# Fitting a minibinder to an AsnC family protein

A surface that mixes leucines with charged and amide side chains poses two problems: a binder must cover the nonpolar patches, and it must find partners for the polar groups it takes away from water. The target here, an AsnC family protein from Bacillota, presented such a site to a helical minibinder of 91 residues.

Target sequence: MAKRPTMKQLQMNDQQQSKQLAKLTQELNDLKAKSTHTDERLKNLERREIITLLQEKNIPGSSKYRYTYEEIAEIVGTSPSTVARIAKEEGISRRTYKVL

Starting binder: SLSPGELRAKFERLLGKVDEIVALIVEAASPEERPVYLRMLLRIIGSWAPNFPRSMIEEGFRRAISKARELSGDEELARRAEKFARYLLNN

Backbone model:
Amino acid sequence: MAKRPTMKQLQMNDQQQSKQLAKLTQELNDLKAKSTHTDERLKNLERREIITLLQEKNIPGSSKYRYTYEEIAEIVGTSPSTVARIAKEEGISRRTYKVL
Amino acid sequence: SLSPGELRAKFERLLGKVDEIVALIVEAASPEERPVYLRMLLRIIGSWAPNFPRSMIEEGFRRAISKARELSGDEELARRAEKFARYLLNN
Repeated sequence: MAKRPTMKQLQMNDQQQSKQLAKLTQELNDLKAKSTHTDERLKNLERREIITLLQEKNIPGSSKYRYTYEEIAEIVGTSPSTVARIAKEEGISRRTYKVL
Repeated sequence: SLSPGELRAKFERLLGKVDEIVALIVEAASPEERPVYLRMLLRIIGSWAPNFPRSMIEEGFRRAISKARELSGDEELARRAEKFARYLLNN
């Protein structure tokens, strides 16, 4: 029997959504205060996005990844080999020695 | 669960914050950084799928992208964001 969330659980979910937005707002306010843009800053931001997409699952807690290397490359505007290199460097490569 | 009116009111409050964040993205981020932050916002909106009907999630995507187009004047930014929103809707 599937269980509906309680009103308290729904209120916690509402606070969670607001907290997600508040965190992004704070990052953008910090960025605005710096008022300096560099190639290194852009490269770090792009790497962060690739790492995030690499780790995303199709369902929270699932072992199945949401995006392929090719899809990530298309989304971000880079090559699949760049995505694969970053995955290897970060220790989250999907390539394994053997898949039997 | 929330009534339709309560659910709508909650979503409208979130949309107000979405507008503010898009304005901050355009103001604070360079043209090259804007796509990354806009996708970040779209992923956040997409993560709300368990709590809101698909039509509201789609509305949220349209709201963020339309505001970004309006404030930046950058059609390519908007087009790329629309493509990503389709990824989010189609898994």

Nothing was assayed, and all structures and effects on binding were a model's predictions. Each variant was made from, and compared with, the working design, meaning the best one up to that point.

## E to Q at position 33

With Q at position 33 in helix 2, the binder was far less likely to bind, by the model. E33 had hydrogen-bonded to target H37, formed a salt bridge with target R41 and touched target L45. Glutamine has a similar shape, which suggested that the charge mattered, but the variant could not be placed reliably enough to compare contacts.

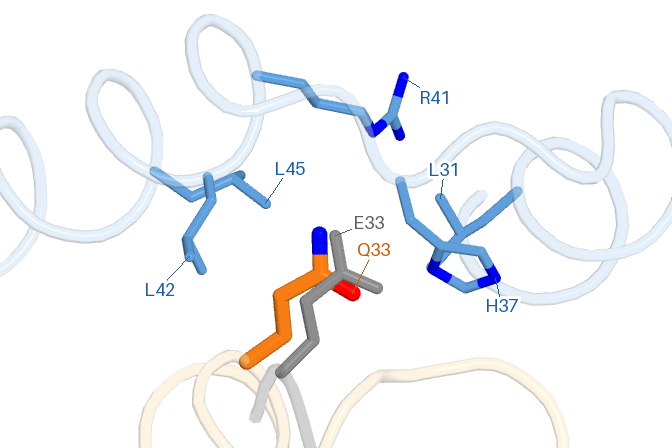
E to Q at position 33 near target H37, R41 and L45, with the old side chain gray, the new one orange and target residues blue. These views use one predicted model apiece and draw its polar contacts as dashes; a bond that most other predictions lack is treated as absent in the text.

## R to H at position 43

Histidine at position 43 in helix 2 lowered the predicted likelihood of binding. The salt bridge from R43 to target E56 became a hydrogen bond. Being shorter and mostly neutral, histidine was probably a poorer partner for the carboxylate.

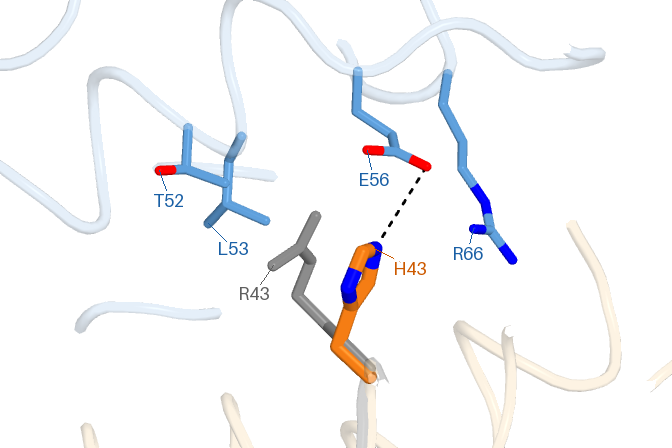
R to H at position 43, beside target T52, L53 and E56.

## R to W at position 43

Tryptophan here also made binding less likely, by the model. W43 hydrogen-bonded to target E56, and binder F84 gained contact with target L53. Two different rings had now kept a hydrogen bond without matching arginine, which pointed to the value of its positive charge.

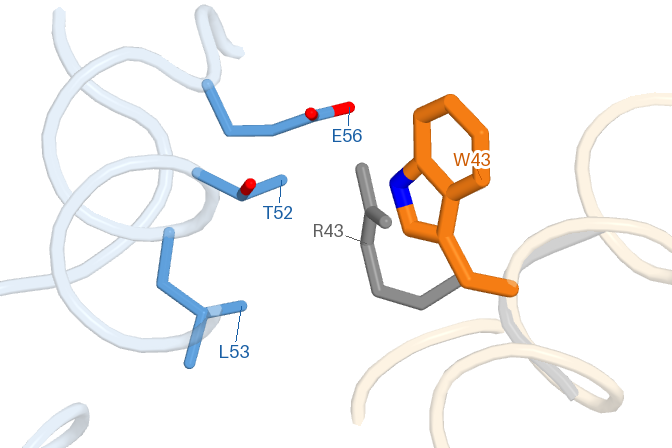
R to W at position 43, beside target T52, L53 and E56.

## W to Q at position 48

The model judged the Q48 variant less likely to bind. In helix 2, W48 had lain against target Q17 and L21 and hydrogen-bonded to target Q20. Glutamine kept only the Q17 contact, and binder L14, K17 and S47 lost contacts too. New ones elsewhere apparently could not replace a broad ring carrying its own hydrogen-bond donor.

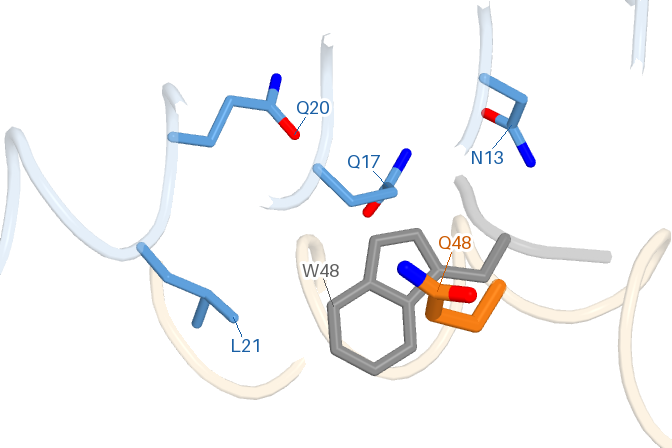
W to Q at position 48, with target Q17, Q20 and L21.

## L to Y at position 24

Tyrosine at position 24 in helix 1 left the binder less likely to bind in the prediction. It kept leucine's contact with target L28 and added target T25, while binder R80 lost its hydrogen bond to the backbone of target V76. The larger ring may have shifted the overall fit.

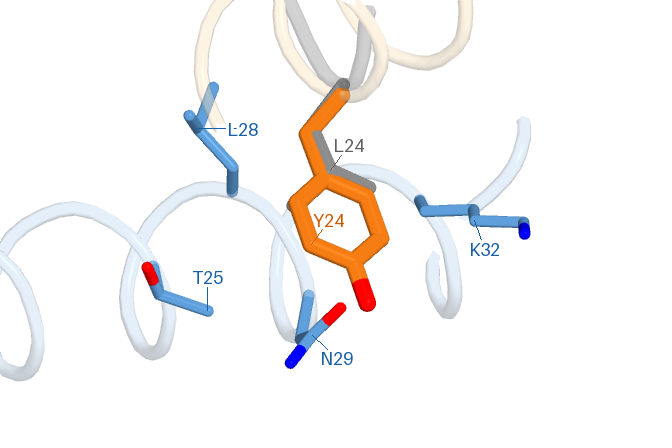
L to Y at position 24, facing target T25 and L28.

## K to G at position 10

With glycine at position 10 in helix 1, modelled binding was about as likely as before, and the change was not kept. The salt bridge from K10 to target D14 disappeared, but binder R13 took over that partner, perhaps compensating. Binder E33 also lost its bridge to target R41, so that pair alone seemed unlikely to explain the sensitivity of position 33.

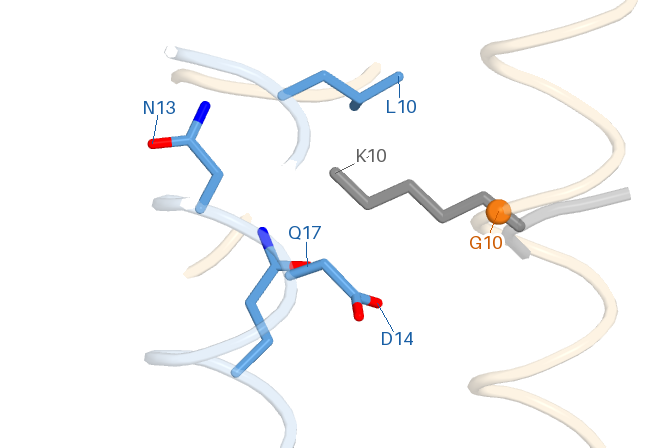
K to G at position 10, near target N13 and D14.

## Y to I at position 87

Isoleucine at position 87 in helix 4 left the computed likelihood of binding essentially unchanged. Y87 had covered target Y67, E71 and I75, whereas I87 reached only I75. The ring's wider reach therefore appeared dispensable, although the working design retained it.

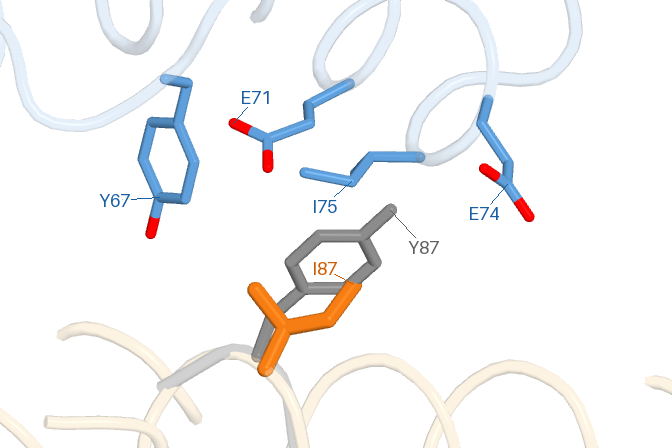
Y to I at position 87, with target Y67, E71 and I75.

## S to H at position 30, R to K at 39, W to T at 48 and F to M at 84

Together these changes made binding far less likely, by the model. H30 still touched target H37, K39 still paired with target E49, and M84 still met target I75. T48, however, lost tryptophan's contacts with target Q20 and L21. That echoed the Q48 variant, but its share of the loss could not be isolated.

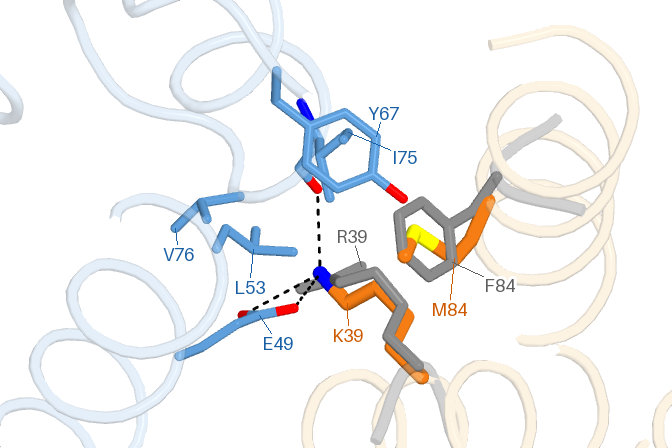
R to K at position 39 and F to M at position 84, near target E49 and I75.

## L to P at position 24

The P24 variant was predicted to be less likely to bind. It still touched target L28, but binder E27, F52 and R80 each lost a contact. Proline lacks the backbone NH used in helical hydrogen bonding and may have distorted helix 1. Like tyrosine, it showed that reaching target L28 was not enough.

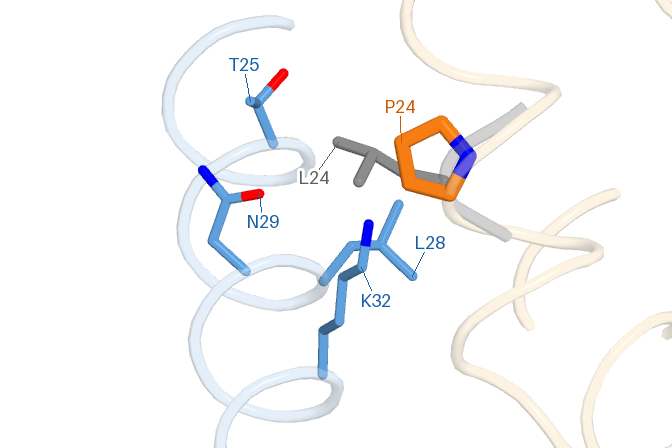
L to P at position 24, near target L28 and K32.

## Y to R at position 87

Arginine at position 87 made no appreciable difference to the modelled likelihood of binding and was not adopted. It formed salt bridges with target E71 and E74 but gave up target Y67, and binder R80 lost its hydrogen bond to target V76. Surface ion pairs often yield little, since water already solvates both charges well.

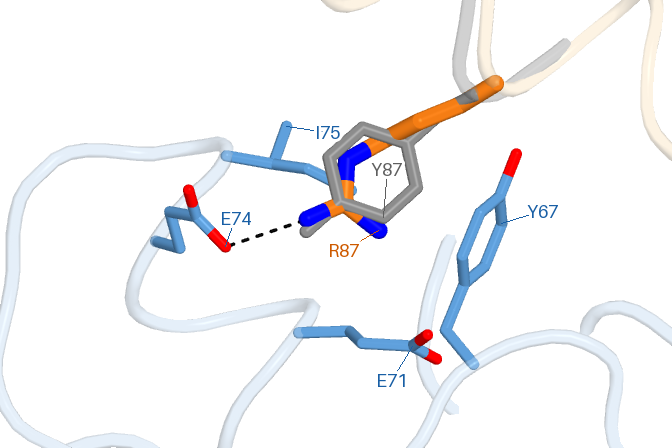
Y to R at position 87, with target E71, E74 and I75.

## I to L at position 25, R to K at 39, L to I at 41 and R to N at 80

By the model, this variant was far less likely to bind. K39 and I41 preserved their predecessors' contacts, but L25 only grazed target L28, and the shorter N80 lost the hydrogen bond to target V76. That bond had also vanished in neutral variants, so the contacts did not fully explain so large a drop.

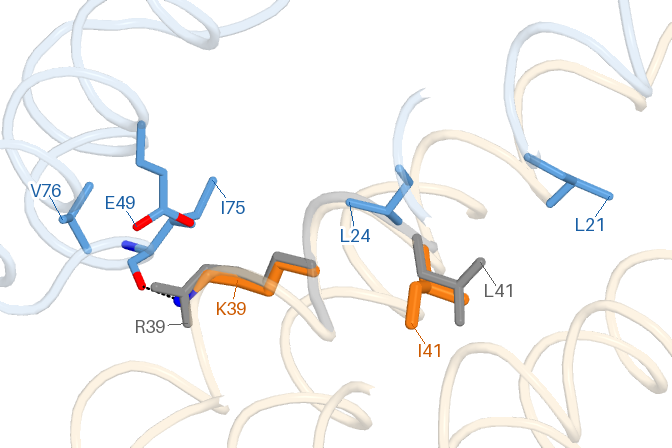
R to K at position 39 and L to I at position 41, with target L24, E49 and I75.

## S to A at position 1, K to G at 17, I to V at 21 and K to I at 83

This combination was more likely to bind, by the model, and became the working design. In helix 1, G17 nearly withdrew from target L21, while V21 still met target L21 and L24. I83 touched target E74 without lysine's salt bridge, and position 1 still had no steady partner.

Elsewhere, binder L24, Y37 and N51 gained contacts with target T25, L24 and Q11, respectively. Smaller side chains may have let the helices settle together differently, though no single change could be credited.

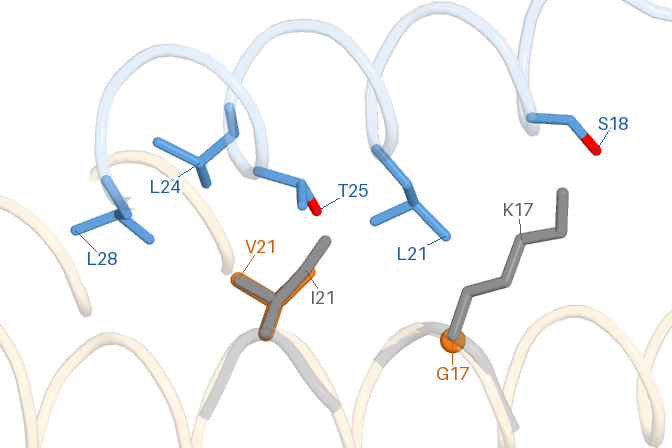
I to V at position 21 and K to G at position 17, facing target L21 and L24.

## V to F at position 36, N to D at 51, I to R at 83 and Y to R at 87

These changes reduced the predicted chance of binding. F36 touched more target residues than valine had, and R87 paired with target E71 and E74, but R83 had no lasting contact. D51 exchanged asparagine's contacts with target Q11 and the M12 backbone for a hydrogen bond to target Q17, while binder P50 released target L10 and Q11. Those losses may have outweighed the gains.

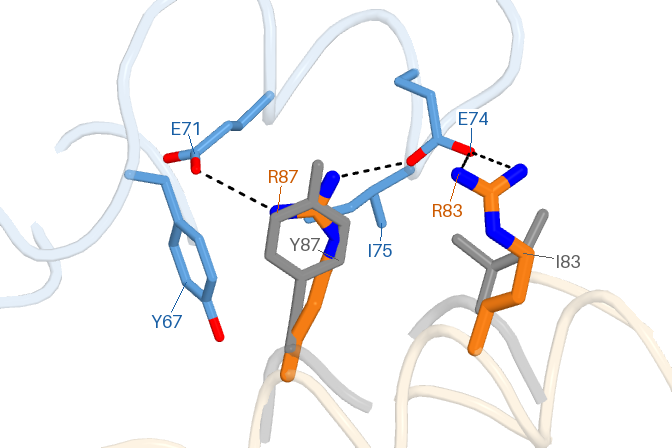
Y to R at position 87 and I to R at position 83, near target E71 and E74.

## A to G at position 28, E to I at 32, R to H at 43 and N to D at 51

Binding became far less likely in the model with this set. G28 lost most of alanine's contact with target K32, while I32 stayed against target L42. H43 again gave up the salt bridge to target E56, and D51 again left target Q11 and M12. Histidine had been unfavorable alone, and the other changes plausibly added to its cost.

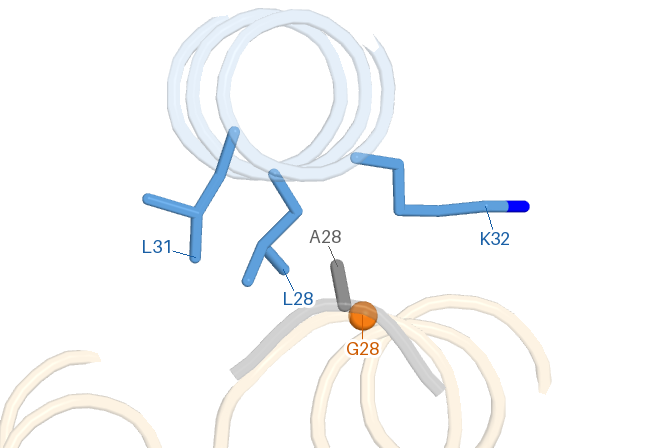
A to G at position 28, beside target L31 and K32.

## V to W at position 21, E to T at 27, E to F at 33 and M to Y at 40

The model rated this variant far less likely to bind and found no dependable arrangement for the complex. Binder V21 and M40 had both touched target L24, where large rings may not have fitted. The changes also removed the acids that had paired with target K32 and R41. These possible causes could not be separated.

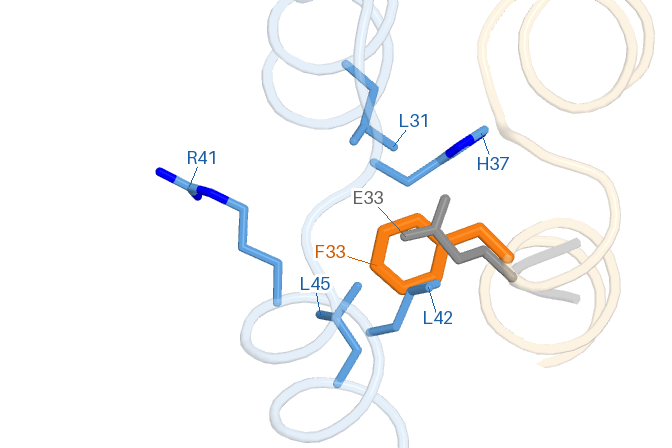
E to F at position 33, near target H37, R41 and L45.

## L to M at position 14, I to V at 25, F to S at 52 and F to Y at 84

The resulting binder was less likely to bind, as computed. M14, V25 and Y84 kept the same target partners, and S52 lost only a marginal contact with target Q17. The cost may have been indirect, since binder Y37 left target L24 and binder P50 left target L10 and Q11.

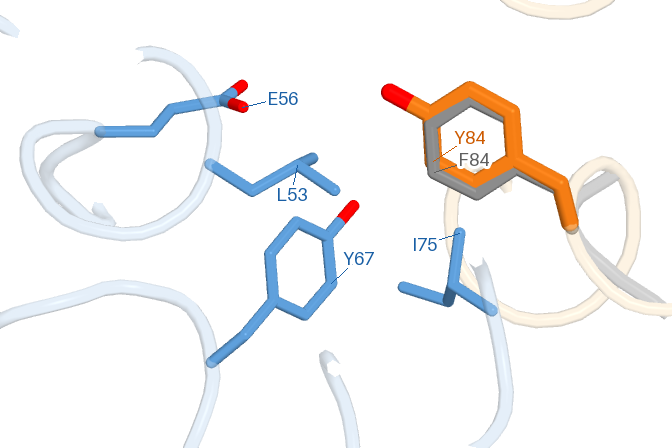
F to Y at position 84, with target L53 and I75.

## S to L at position 47

Leucine at position 47 made binding more likely, by the model, and was carried into the working design. Serine's hydrogen bond to target Q20 gave way to a glancing contact, while binder L2 gained target L10 and binder R43 gained target T52. Leucine favors helices more than serine does and may have steadied helix 2. The Y37 and P50 contacts lost in the preceding variant were lost here too, so they were evidently not essential.

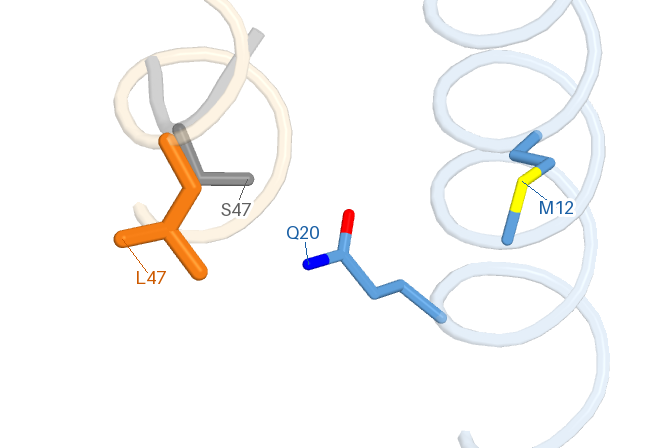
S to L at position 47, near target M12 and Q20.

## A to R at position 29

With arginine at loop position 29, predicted binding was far less likely. Alanine had only brushed target L31 and H37. Arginine lay against target L28 and L31, and the new contacts of binder L2 and R43 disappeared. A bulky charged group beside two leucines may have displaced the binder.

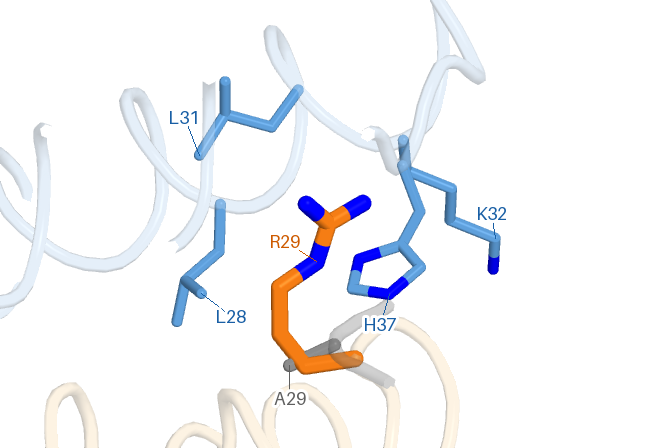
A to R at position 29, with target L28, L31 and H37.

## I to M at position 44

Methionine at position 44 in helix 2 gave a variant less likely to bind, according to the model. Like isoleucine, it touched target Q20 and L24, but binder M40 lost target L24 as binder Y37 gained it, and binder L2 lost target L10. The longer, more flexible chain may have disturbed its neighbors' packing.

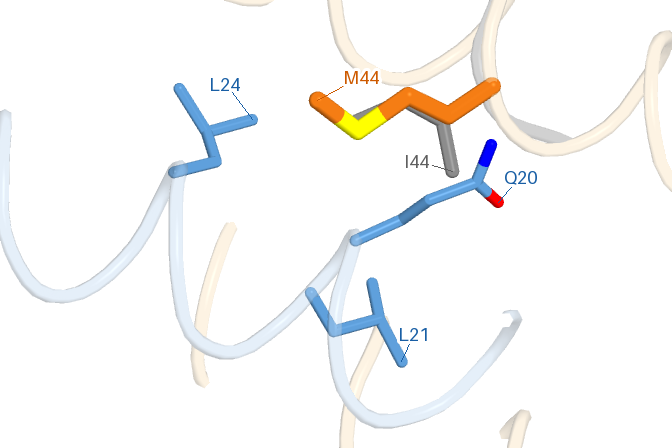
I to M at position 44, facing target Q20 and L24.

## The resulting design and the target's preferences

The best design overall carried S to A at position 1, K to G at 17, I to V at 21, S to L at 47 and K to I at 83. By the model, it was more likely to bind than the starting binder, and its interface was predicted with confidence.

Final sequence: ALSPGELRAKFERLLGGVDEVVALIVEAASPEERPVYLRMLLRIIGLWAPNFPRSMIEEGFRRAISKARELSGDEELARRAEIFARYLLNN

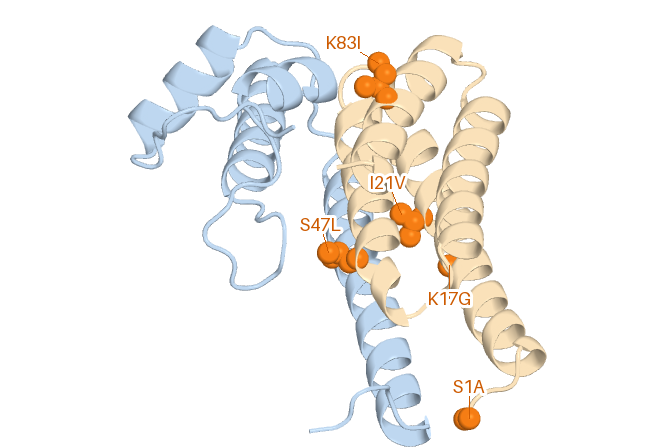
The final complex, with the target pale blue, the binder pale orange and side chains that differ from the start as orange spheres.

The predictions favored a closely fitted nonpolar face along target L21, L24 and L28, including binder V21, L24, I25 and I44. Binder Y37 and W48 supplied rings that both packed and hydrogen-bonded, and F84 covered target L53 and I75. Among the charges, the clearest preferences were for glutamate at binder position 33, near target H37 and R41, and arginine at 43, opposite target E56. Binder R39 paired with target E49 but was never changed alone.

The model also favored leucine at binder position 47 and, within a combined change, smaller residues at 17 and 21. Positions 10 and 87 tolerated the replacements tried. It disfavored neutralizing 33 or 43, shrinking W48, and placing tyrosine or proline at 24, arginine at 29 or methionine at 44, even where the new side chain touched more of the target.